The target is a phage protein. Its binding site combines aromatic and polar side chains on strands with neighbouring loops and a partly helical stretch near the N-terminus.

Target sequence: MTETTQNTDNLLDLTKITEPFDLATALHYMKENGEFIRCKNASNDFYMYRDVQKRPVVINGRRQFKDVETVWAFNQWGGTTTTINVTDLFNQEFYIMKFDAEGNPNWADPSSEHRE

Starting nanobody (VHH): QVQLVETGGGLVQAGGSLRLSCATSGFTSRIFSTGWYRQAPGKERELVASIISGRRTNYADSVKGRFTISRDNAKNTISLEMNSLKPDDTAVYYCNIKLFRRGLKDNWGQGTQVTVSS

Predicted structure:
Amino acid sequence: MTETTQNTDNLLDLTKITEPFDLATALHYMKENGEFIRCKNASNDFYMYRDVQKRPVVINGRRQFKDVETVWAFNQWGGTTTTINVTDLFNQEFYIMKFDAEGNPNWADPSSEHRE
Amino acid sequence: QVQLVETGGGLVQAGGSLRLSCATSGFTSRIFSTGWYRQAPGKERELVASIISGRRTNYADSVKGRFTISRDNAKNTISLEMNSLKPDDTAVYYCNIKLFRRGLKDNWGQGTQVTVSS
Repeated sequence: MTETTQNTDNLLDLTKITEPFDLATALHYMKENGEFIRCKNASNDFYMYRDVQKRPVVINGRRQFKDVETVWAFNQWGGTTTTINVTDLFNQEFYIMKFDAEGNPNWADPSSEHRE
Repeated sequence: QVQLVETGGGLVQAGGSLRLSCATSGFTSRIFSTGWYRQAPGKERELVASIISGRRTNYADSVKGRFTISRDNAKNTISLEMNSLKPDDTAVYYCNIKLFRRGLKDNWGQGTQVTVSS
């Protein structure tokens, strides 16, 4: 039996996350829950994603593969980077980044997203 | 260049089944989302099923419980298993992917015709 795998083991219930959260919680959600994390402040609006890639390395003359974790940041104009200014991380509020059913990011003001 | 090729369409009687397959190639970045869309004559293209970030699946209400989307990463294929087909499912079906490095822009296949006779 060939199994088609969707990784749902640690999906958050997004209906229970209605308030912004700090960097420590944001990093936890990225690492443990695979979430996309949005930071919206006076200067920037972007989201982050933790990517894990196997990259070749040479240790003691032998080729091996190691997991390399990288955080990618995305803005609303299609820009991407792995360089994130610490001023966008320290003393900031973070949100879960939402996507519609087609996979388009929802850039609506996160403070206006609430139960109706 | 990014290429998506759909196969598996055809003519089938109501109540029957089809399996659509989409072969993807021509890129090195990770796939952010995959989806199947359909367009019937005189109607707008509509989302049928999607997998977002390999984790969260979505289905149109009209196909929920009858269709299953899946992805085989080893074969770079996206599949749509279609059961209990109805004449209203008649349409051209398109596969779609969004890639991380392409600003999440849509990449479309050319489509495959599915015709369900009553």

Residues are numbered sequentially along each chain, not by an antibody scheme, and every substitution is in the binder. Structures and outcomes alike are computed, with a model judging each interface and nothing measured in a lab. Each candidate is compared with the parent sequence, the best design so far.

## Candidate 1

What do R55→L/G103→H, in CDR2 and CDR3, do?

Result: Predicted affinity decreases sharply. R55 in the parent hydrogen-bonds to target N10 and the backbone of N7 and N33, while binder G103 only grazes target G78. Leucine cannot make those bonds, a plausible cost, but the candidate has no reliable placement to inspect.

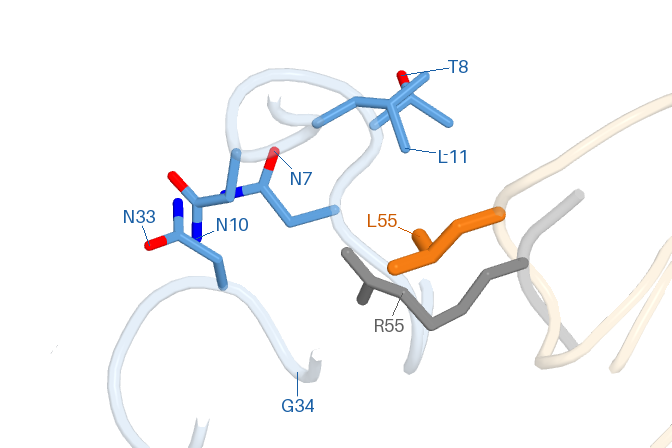
R55→L near target N7, N10, L11 and N33, with the old side chain gray, the new orange and target residues blue. Throughout, dashed lines are the polar contacts of just the one model drawn; the text goes by what most predictions agree on, which may be fewer bonds.

## Candidate 2

How does N58→Y/F100→P fare?

Result: The predicted effect is about neutral, and the parent stays. Y58 keeps target A101 and adds E3, whereas P100 retains only Y49 of the target's aromatic trio F36, Y49 and F74. The binder shifts, losing one salt bridge and gaining another, so the changes may cancel.

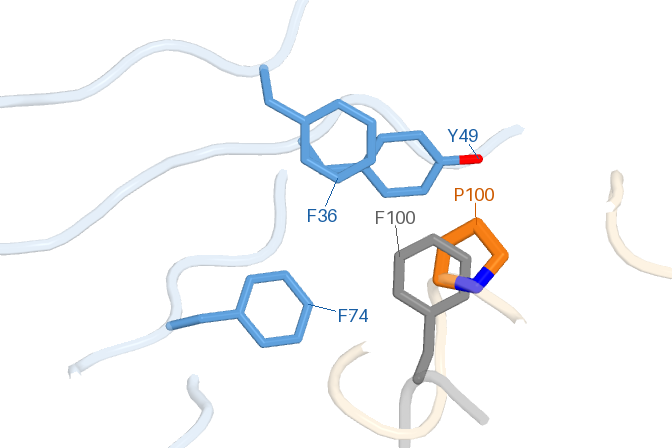
F100→P beside target F36, Y49 and F74.

## Candidate 3

What follows from I52→V/N58→D in CDR2?

Result: This is a far poorer predicted binder, which the model cannot place with confidence. In the parent, I52 rests on target F99 and G103, and N58 on target A101. That loop is acidic and might repel aspartate, though neither substitution is isolated.

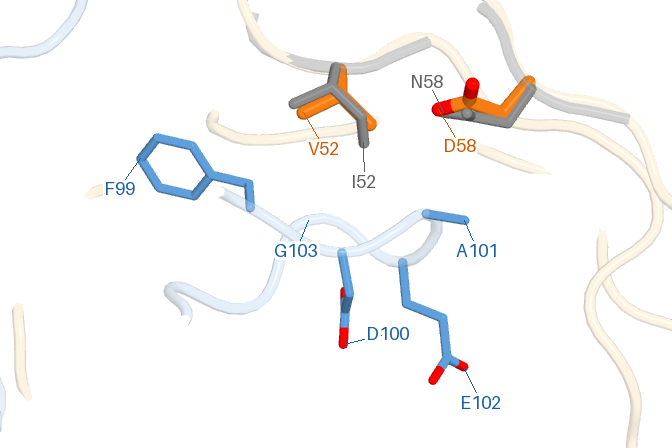
I52→V/N58→D laid onto the parent's pose, by target F99 through G103.

## Candidate 4

What if CDR2 takes two prolines, G54→P/R56→P?

Result: The modelled interface deteriorates. The binder shifts and P54 meets target G34, but P56 gives up arginine's contacts with target L11, L14 and E35. R55 takes over the E35 salt bridge, so lost packing or a stiffer loop may matter more than charge.

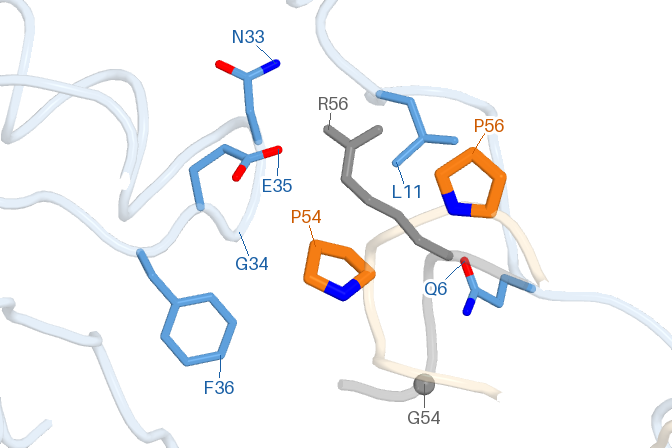
G54→P/R56→P near target L11, G34 and E35, with the parent laid onto the new pose.

## Candidate 5

And two leucines in CDR3, F100→L/R101→L?

Result: Predicted affinity increases, and this becomes the parent sequence. L100 keeps all three aromatic partners. Where R101 has no steady contact, L101 lies against target W72 and F74, and this added nonpolar burial probably helps. Binder R30 also gains a hydrogen bond to the backbone of target V52.

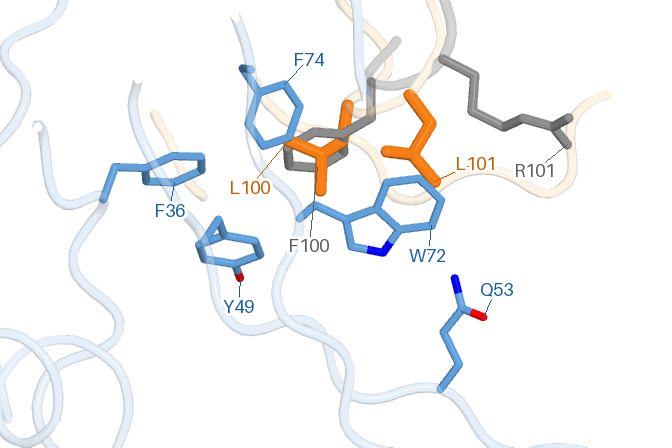
F100→L/R101→L among target F36, Y49, W72 and F74.

## Candidate 6

Where does R30→I/N58→Q, in CDR1 and CDR2, lead?

Result: It is far inferior by the score. Isoleucine cannot reproduce R30's salt bridge to target D51 or its backbone hydrogen bond, and glutamine lengthens the side chain against target A101. With the binding geometry uncertain, either could be responsible.

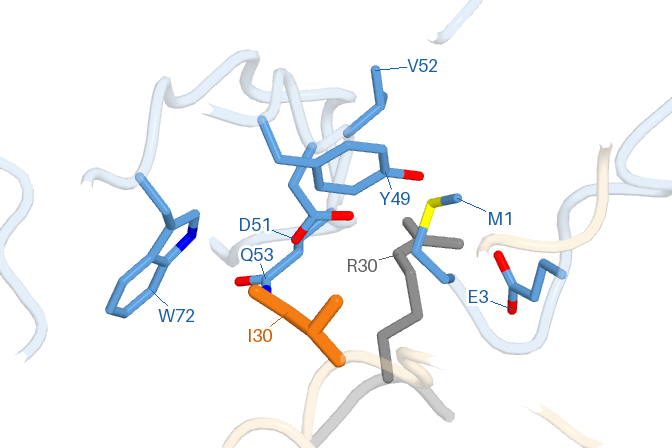
R30→I near target Y49, D51 and V52.

## Candidate 7

What happens with R30→L/L100→V?

Result: The predicted effect is negative. L30 trades polar bonds to target D51 and V52 for packing against Y49. V100 reaches only target Y49, and binder L101 loses target F74, suggesting that valine is too short to cover the aromatic patch.

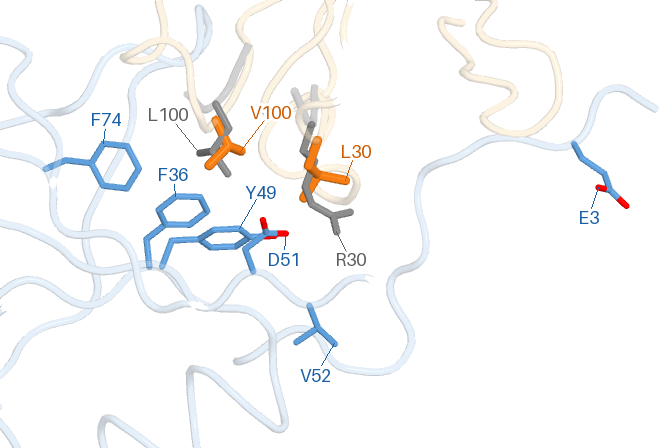
R30→L/L100→V with target F36, Y49, D51 and F74.

## Candidate 8

How does L100→V/G103→E compare with the parent?

Result: It is a poorer predicted binder. Valine again loses target F36 and F74, while E103 merely brushes target G78 and T80. Binder R30 loses its polar bonds too. The repeated pattern casts suspicion on valine without isolating it.

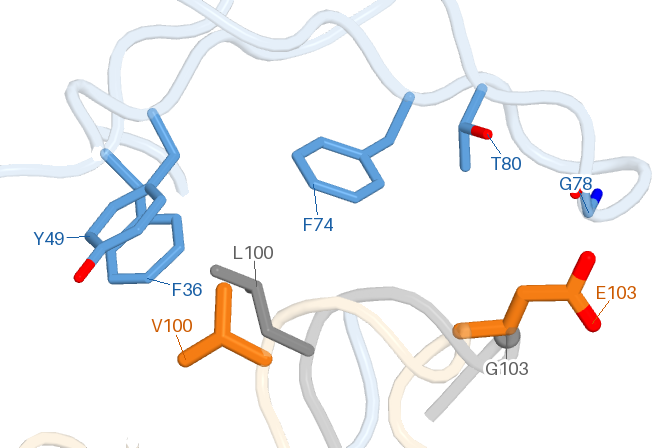
L100→V/G103→E near target F36, Y49, F74, G78 and T80.

## Candidate 9

What about two small polar residues, R30→S/L100→D?

Result: Predicted affinity decreases. S30 hydrogen-bonds to target T2 and D51 in place of the salt bridge. Binder D100 bonds to target Y49, but leaves F36 and F74 and brings its negative charge close to target D51, probably an unfavourable exchange.

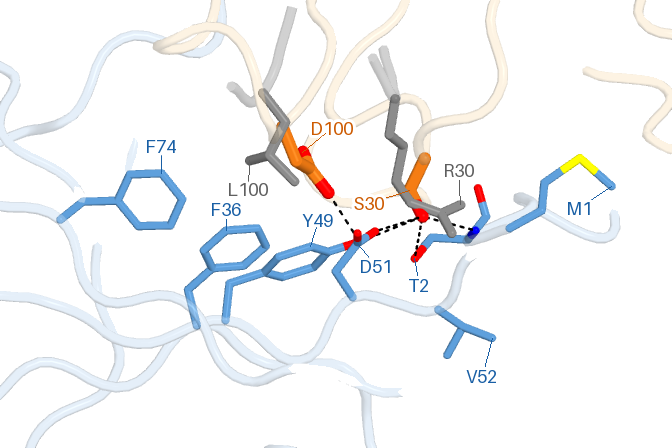
R30→S/L100→D with target T2, F36, Y49, D51 and F74.

## Candidate 10

How does the interface respond to R55→N/R56→Y?

Result: The modelled interface deteriorates greatly. N55 keeps target L11 but loses backbone hydrogen bonds to N10, N33 and G34. Y56 forfeits the salt bridge to target E35. As the binder shifts, CDR3 loses aromatic contacts too, suggesting that one or both arginines help orient it.

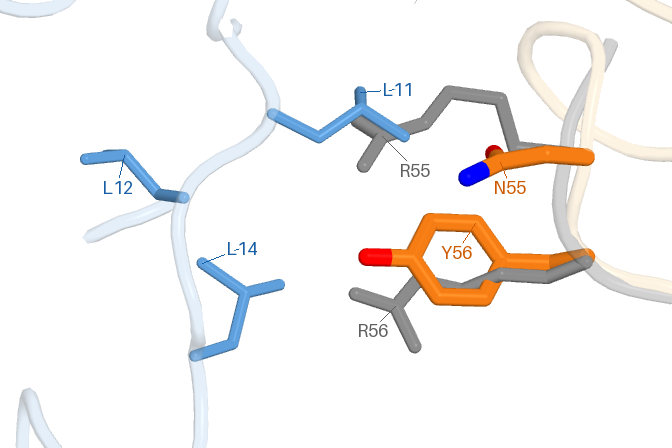
R55→N/R56→Y by target L11, L12 and L14, with the parent laid onto the new pose.

## Candidate 11

What comes of L100→P/L101→G?

Result: By the score, it is inferior. P100 holds only target Y49, and G101 has no side chain to lay against target W72 and F74. Uncovering these rings is the likely cost.

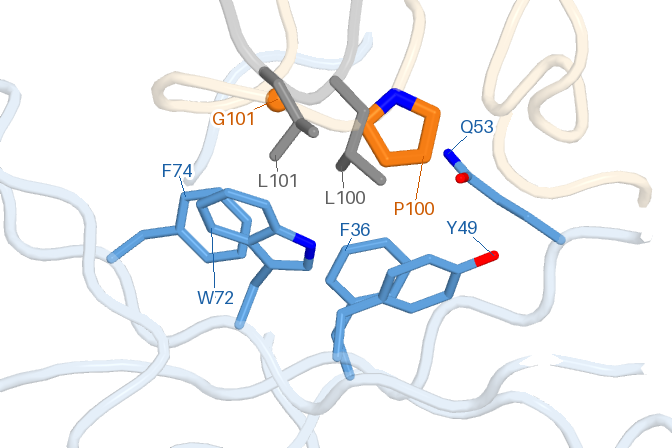
L100→P/L101→G beside target F36, Y49, W72 and F74.

## Candidate 12

What if one residue shrinks and another grows, R30→T/S50→W?

Result: The predicted effect is strongly negative. T30 replaces the salt bridge with hydrogen bonds to target D51 and Q53. W50 keeps serine's bond to the backbone of target A101 and adds packing, but binder F32, Y37 and N58 each lose contacts with that loop. The bulky ring may crowd them out.

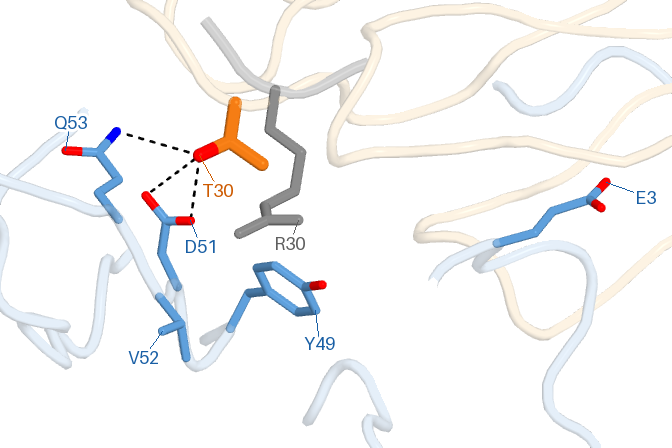
R30→T near target Y49, D51 and Q53.

## Candidate 13

What does R55→G/L100→R do?

Result: Predicted affinity decreases steeply, and no dependable arrangement emerges. Glycine removes the side chain that bonds to the target backbone, while arginine puts a charge where leucine meets aromatic rings. Both could contribute.

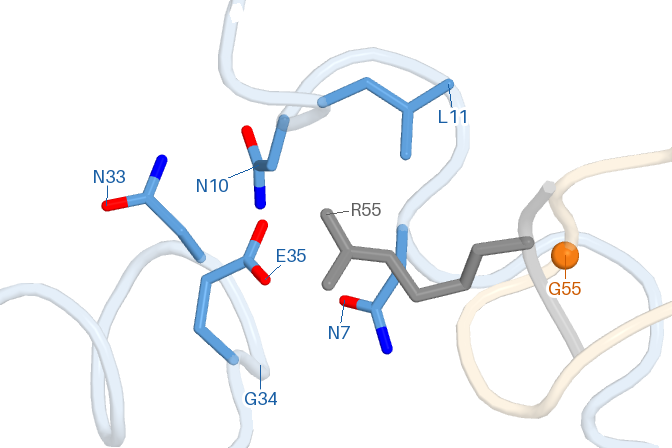
R55→G laid onto the parent's pose, near target N10, L11, N33 and G34.

## Candidate 14

How does S53→N/R102→P, in CDR2 and CDR3, turn out?

Result: The modelled interface improves, and both substitutions are carried forward. N53, like serine, only skims target F36, and P102, replacing an unengaged arginine, just reaches target T80. Binder R30 even loses its bonds to target D51 and V52, and R56 leaves target L11. The contacts do not explain the gain.

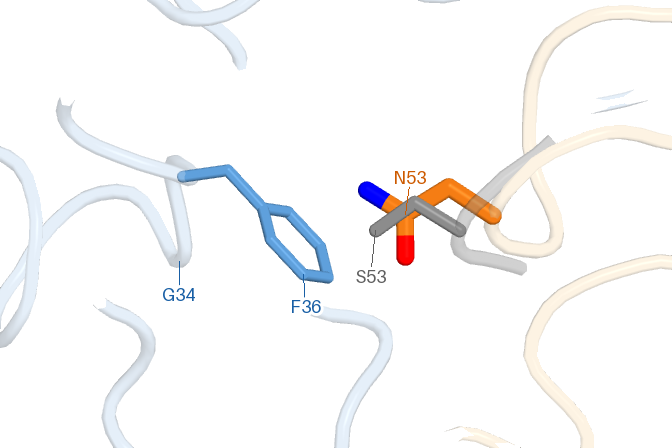
S53→N beside target G34 and F36.

## Candidate 15

What is the effect of I52→V/R56→S?

Result: This is a better predicted binder and the new parent sequence. Binder V52 keeps target A101 and G103 but drops E102. R56 by now scarcely meets the target, and S56 makes no steady contact. The binder shifts so that R55 reaches target L14 and the backbone of L12, which may explain the gain. Valine's acceptance here points toward N58→D in candidate 3, although the parents differ.

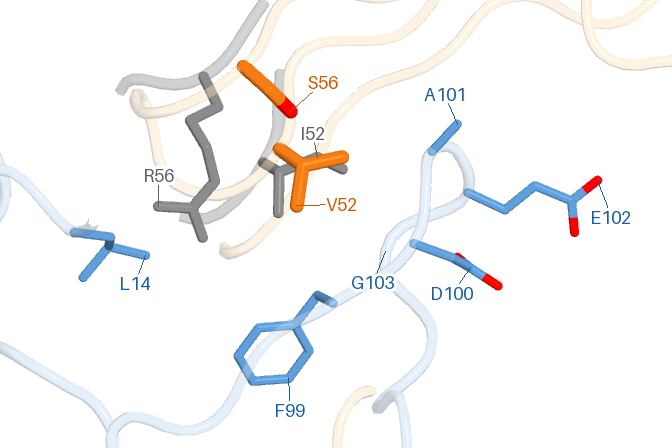
I52→V/R56→S with target L14 and F99 through G103.

## Candidate 16

Where does R55→Y/L100→V take the design?

Result: The score ranks it far inferior. Y55 lies against target L14 and F99 but lacks arginine's salt bridge to E35 and backbone bond to L12. V100 loses target D51 and F74. Two separate anchors appear to suffer at once.

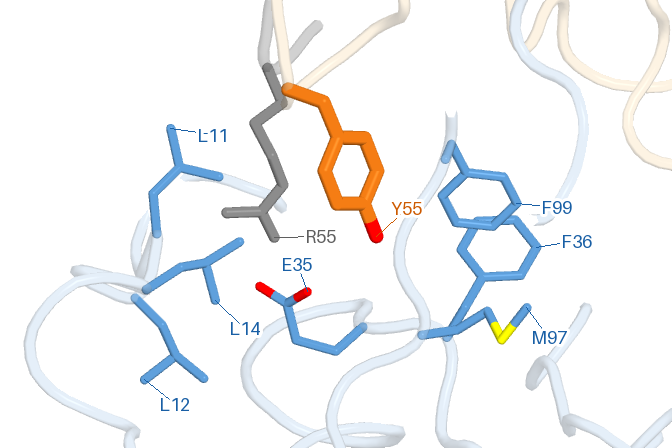
R55→Y near target L12, L14, E35 and F99.

## Candidate 17

What about F32→I/V52→E, in CDR1 and CDR2?

Result: The modelled interface deteriorates severely, leaving the binder's position unresolved. In the parent, F32 contacts target F36, F99 and G103, and binder V52 sits against target A101 and G103. Isoleucine may fill less space, and glutamate may be repelled by the acidic loop.

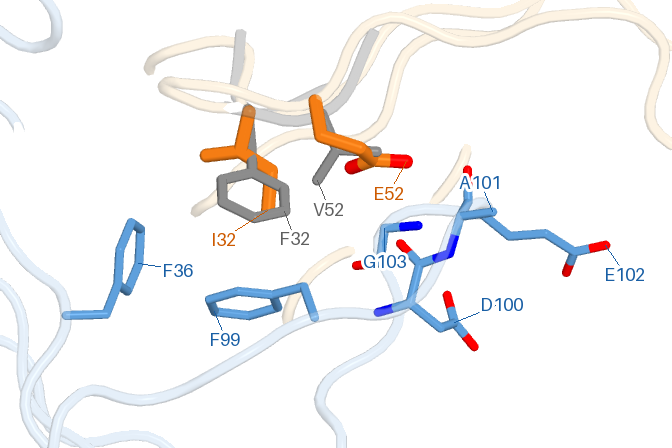
F32→I/V52→E laid onto the parent's pose, by target F36 and F99 through G103.

## The overall best

Candidate 15 is the best design, a far better predicted binder than the start, with a confidently modelled interface. It carries I52→V/S53→N/R56→S/F100→L/R101→L/R102→P.

Final sequence: QVQLVETGGGLVQAGGSLRLSCATSGFTSRIFSTGWYRQAPGKERELVASIVNGRSTNYADSVKGRFTISRDNAKNTISLEMNSLKPDDTAVYYCNIKLLLPGLKDNWGQGTQVTVSS

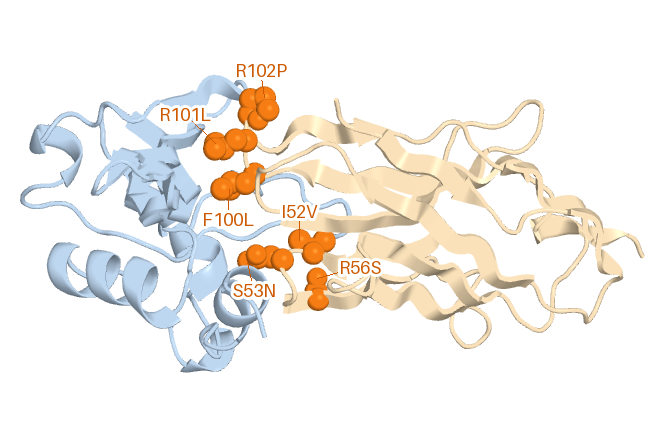
The final complex, with the target pale blue, the binder pale orange and side chains that differ from the start as orange spheres.

## What this target wants

The predictions favor nonpolar coverage of target F36, Y49, W72 and F74, supplied by leucines at binder positions 100 and 101. They also favor arginine at binder 55, long enough to pack against target L11 and L14 while bonding to the backbone and E35. Every candidate replacing it fares far worse, though always alongside another substitution.

Against the target loop from F99 to N104, the favored binder presents aromatic F32, compact nonpolar V52, small S50 and neutral N58, supported by K98 and framework Y37 and L47. It retains R30, although that residue's salt bridge is dispensable, as is arginine at 56.

Since all substitutions come in pairs, the cautions are inferences: the predictions discourage shortening the CDR3 leucines at 100 and 101, charging position 100, adding bulk at 50, and placing acidic residues at 52 or 58 beside the target's acidic loop.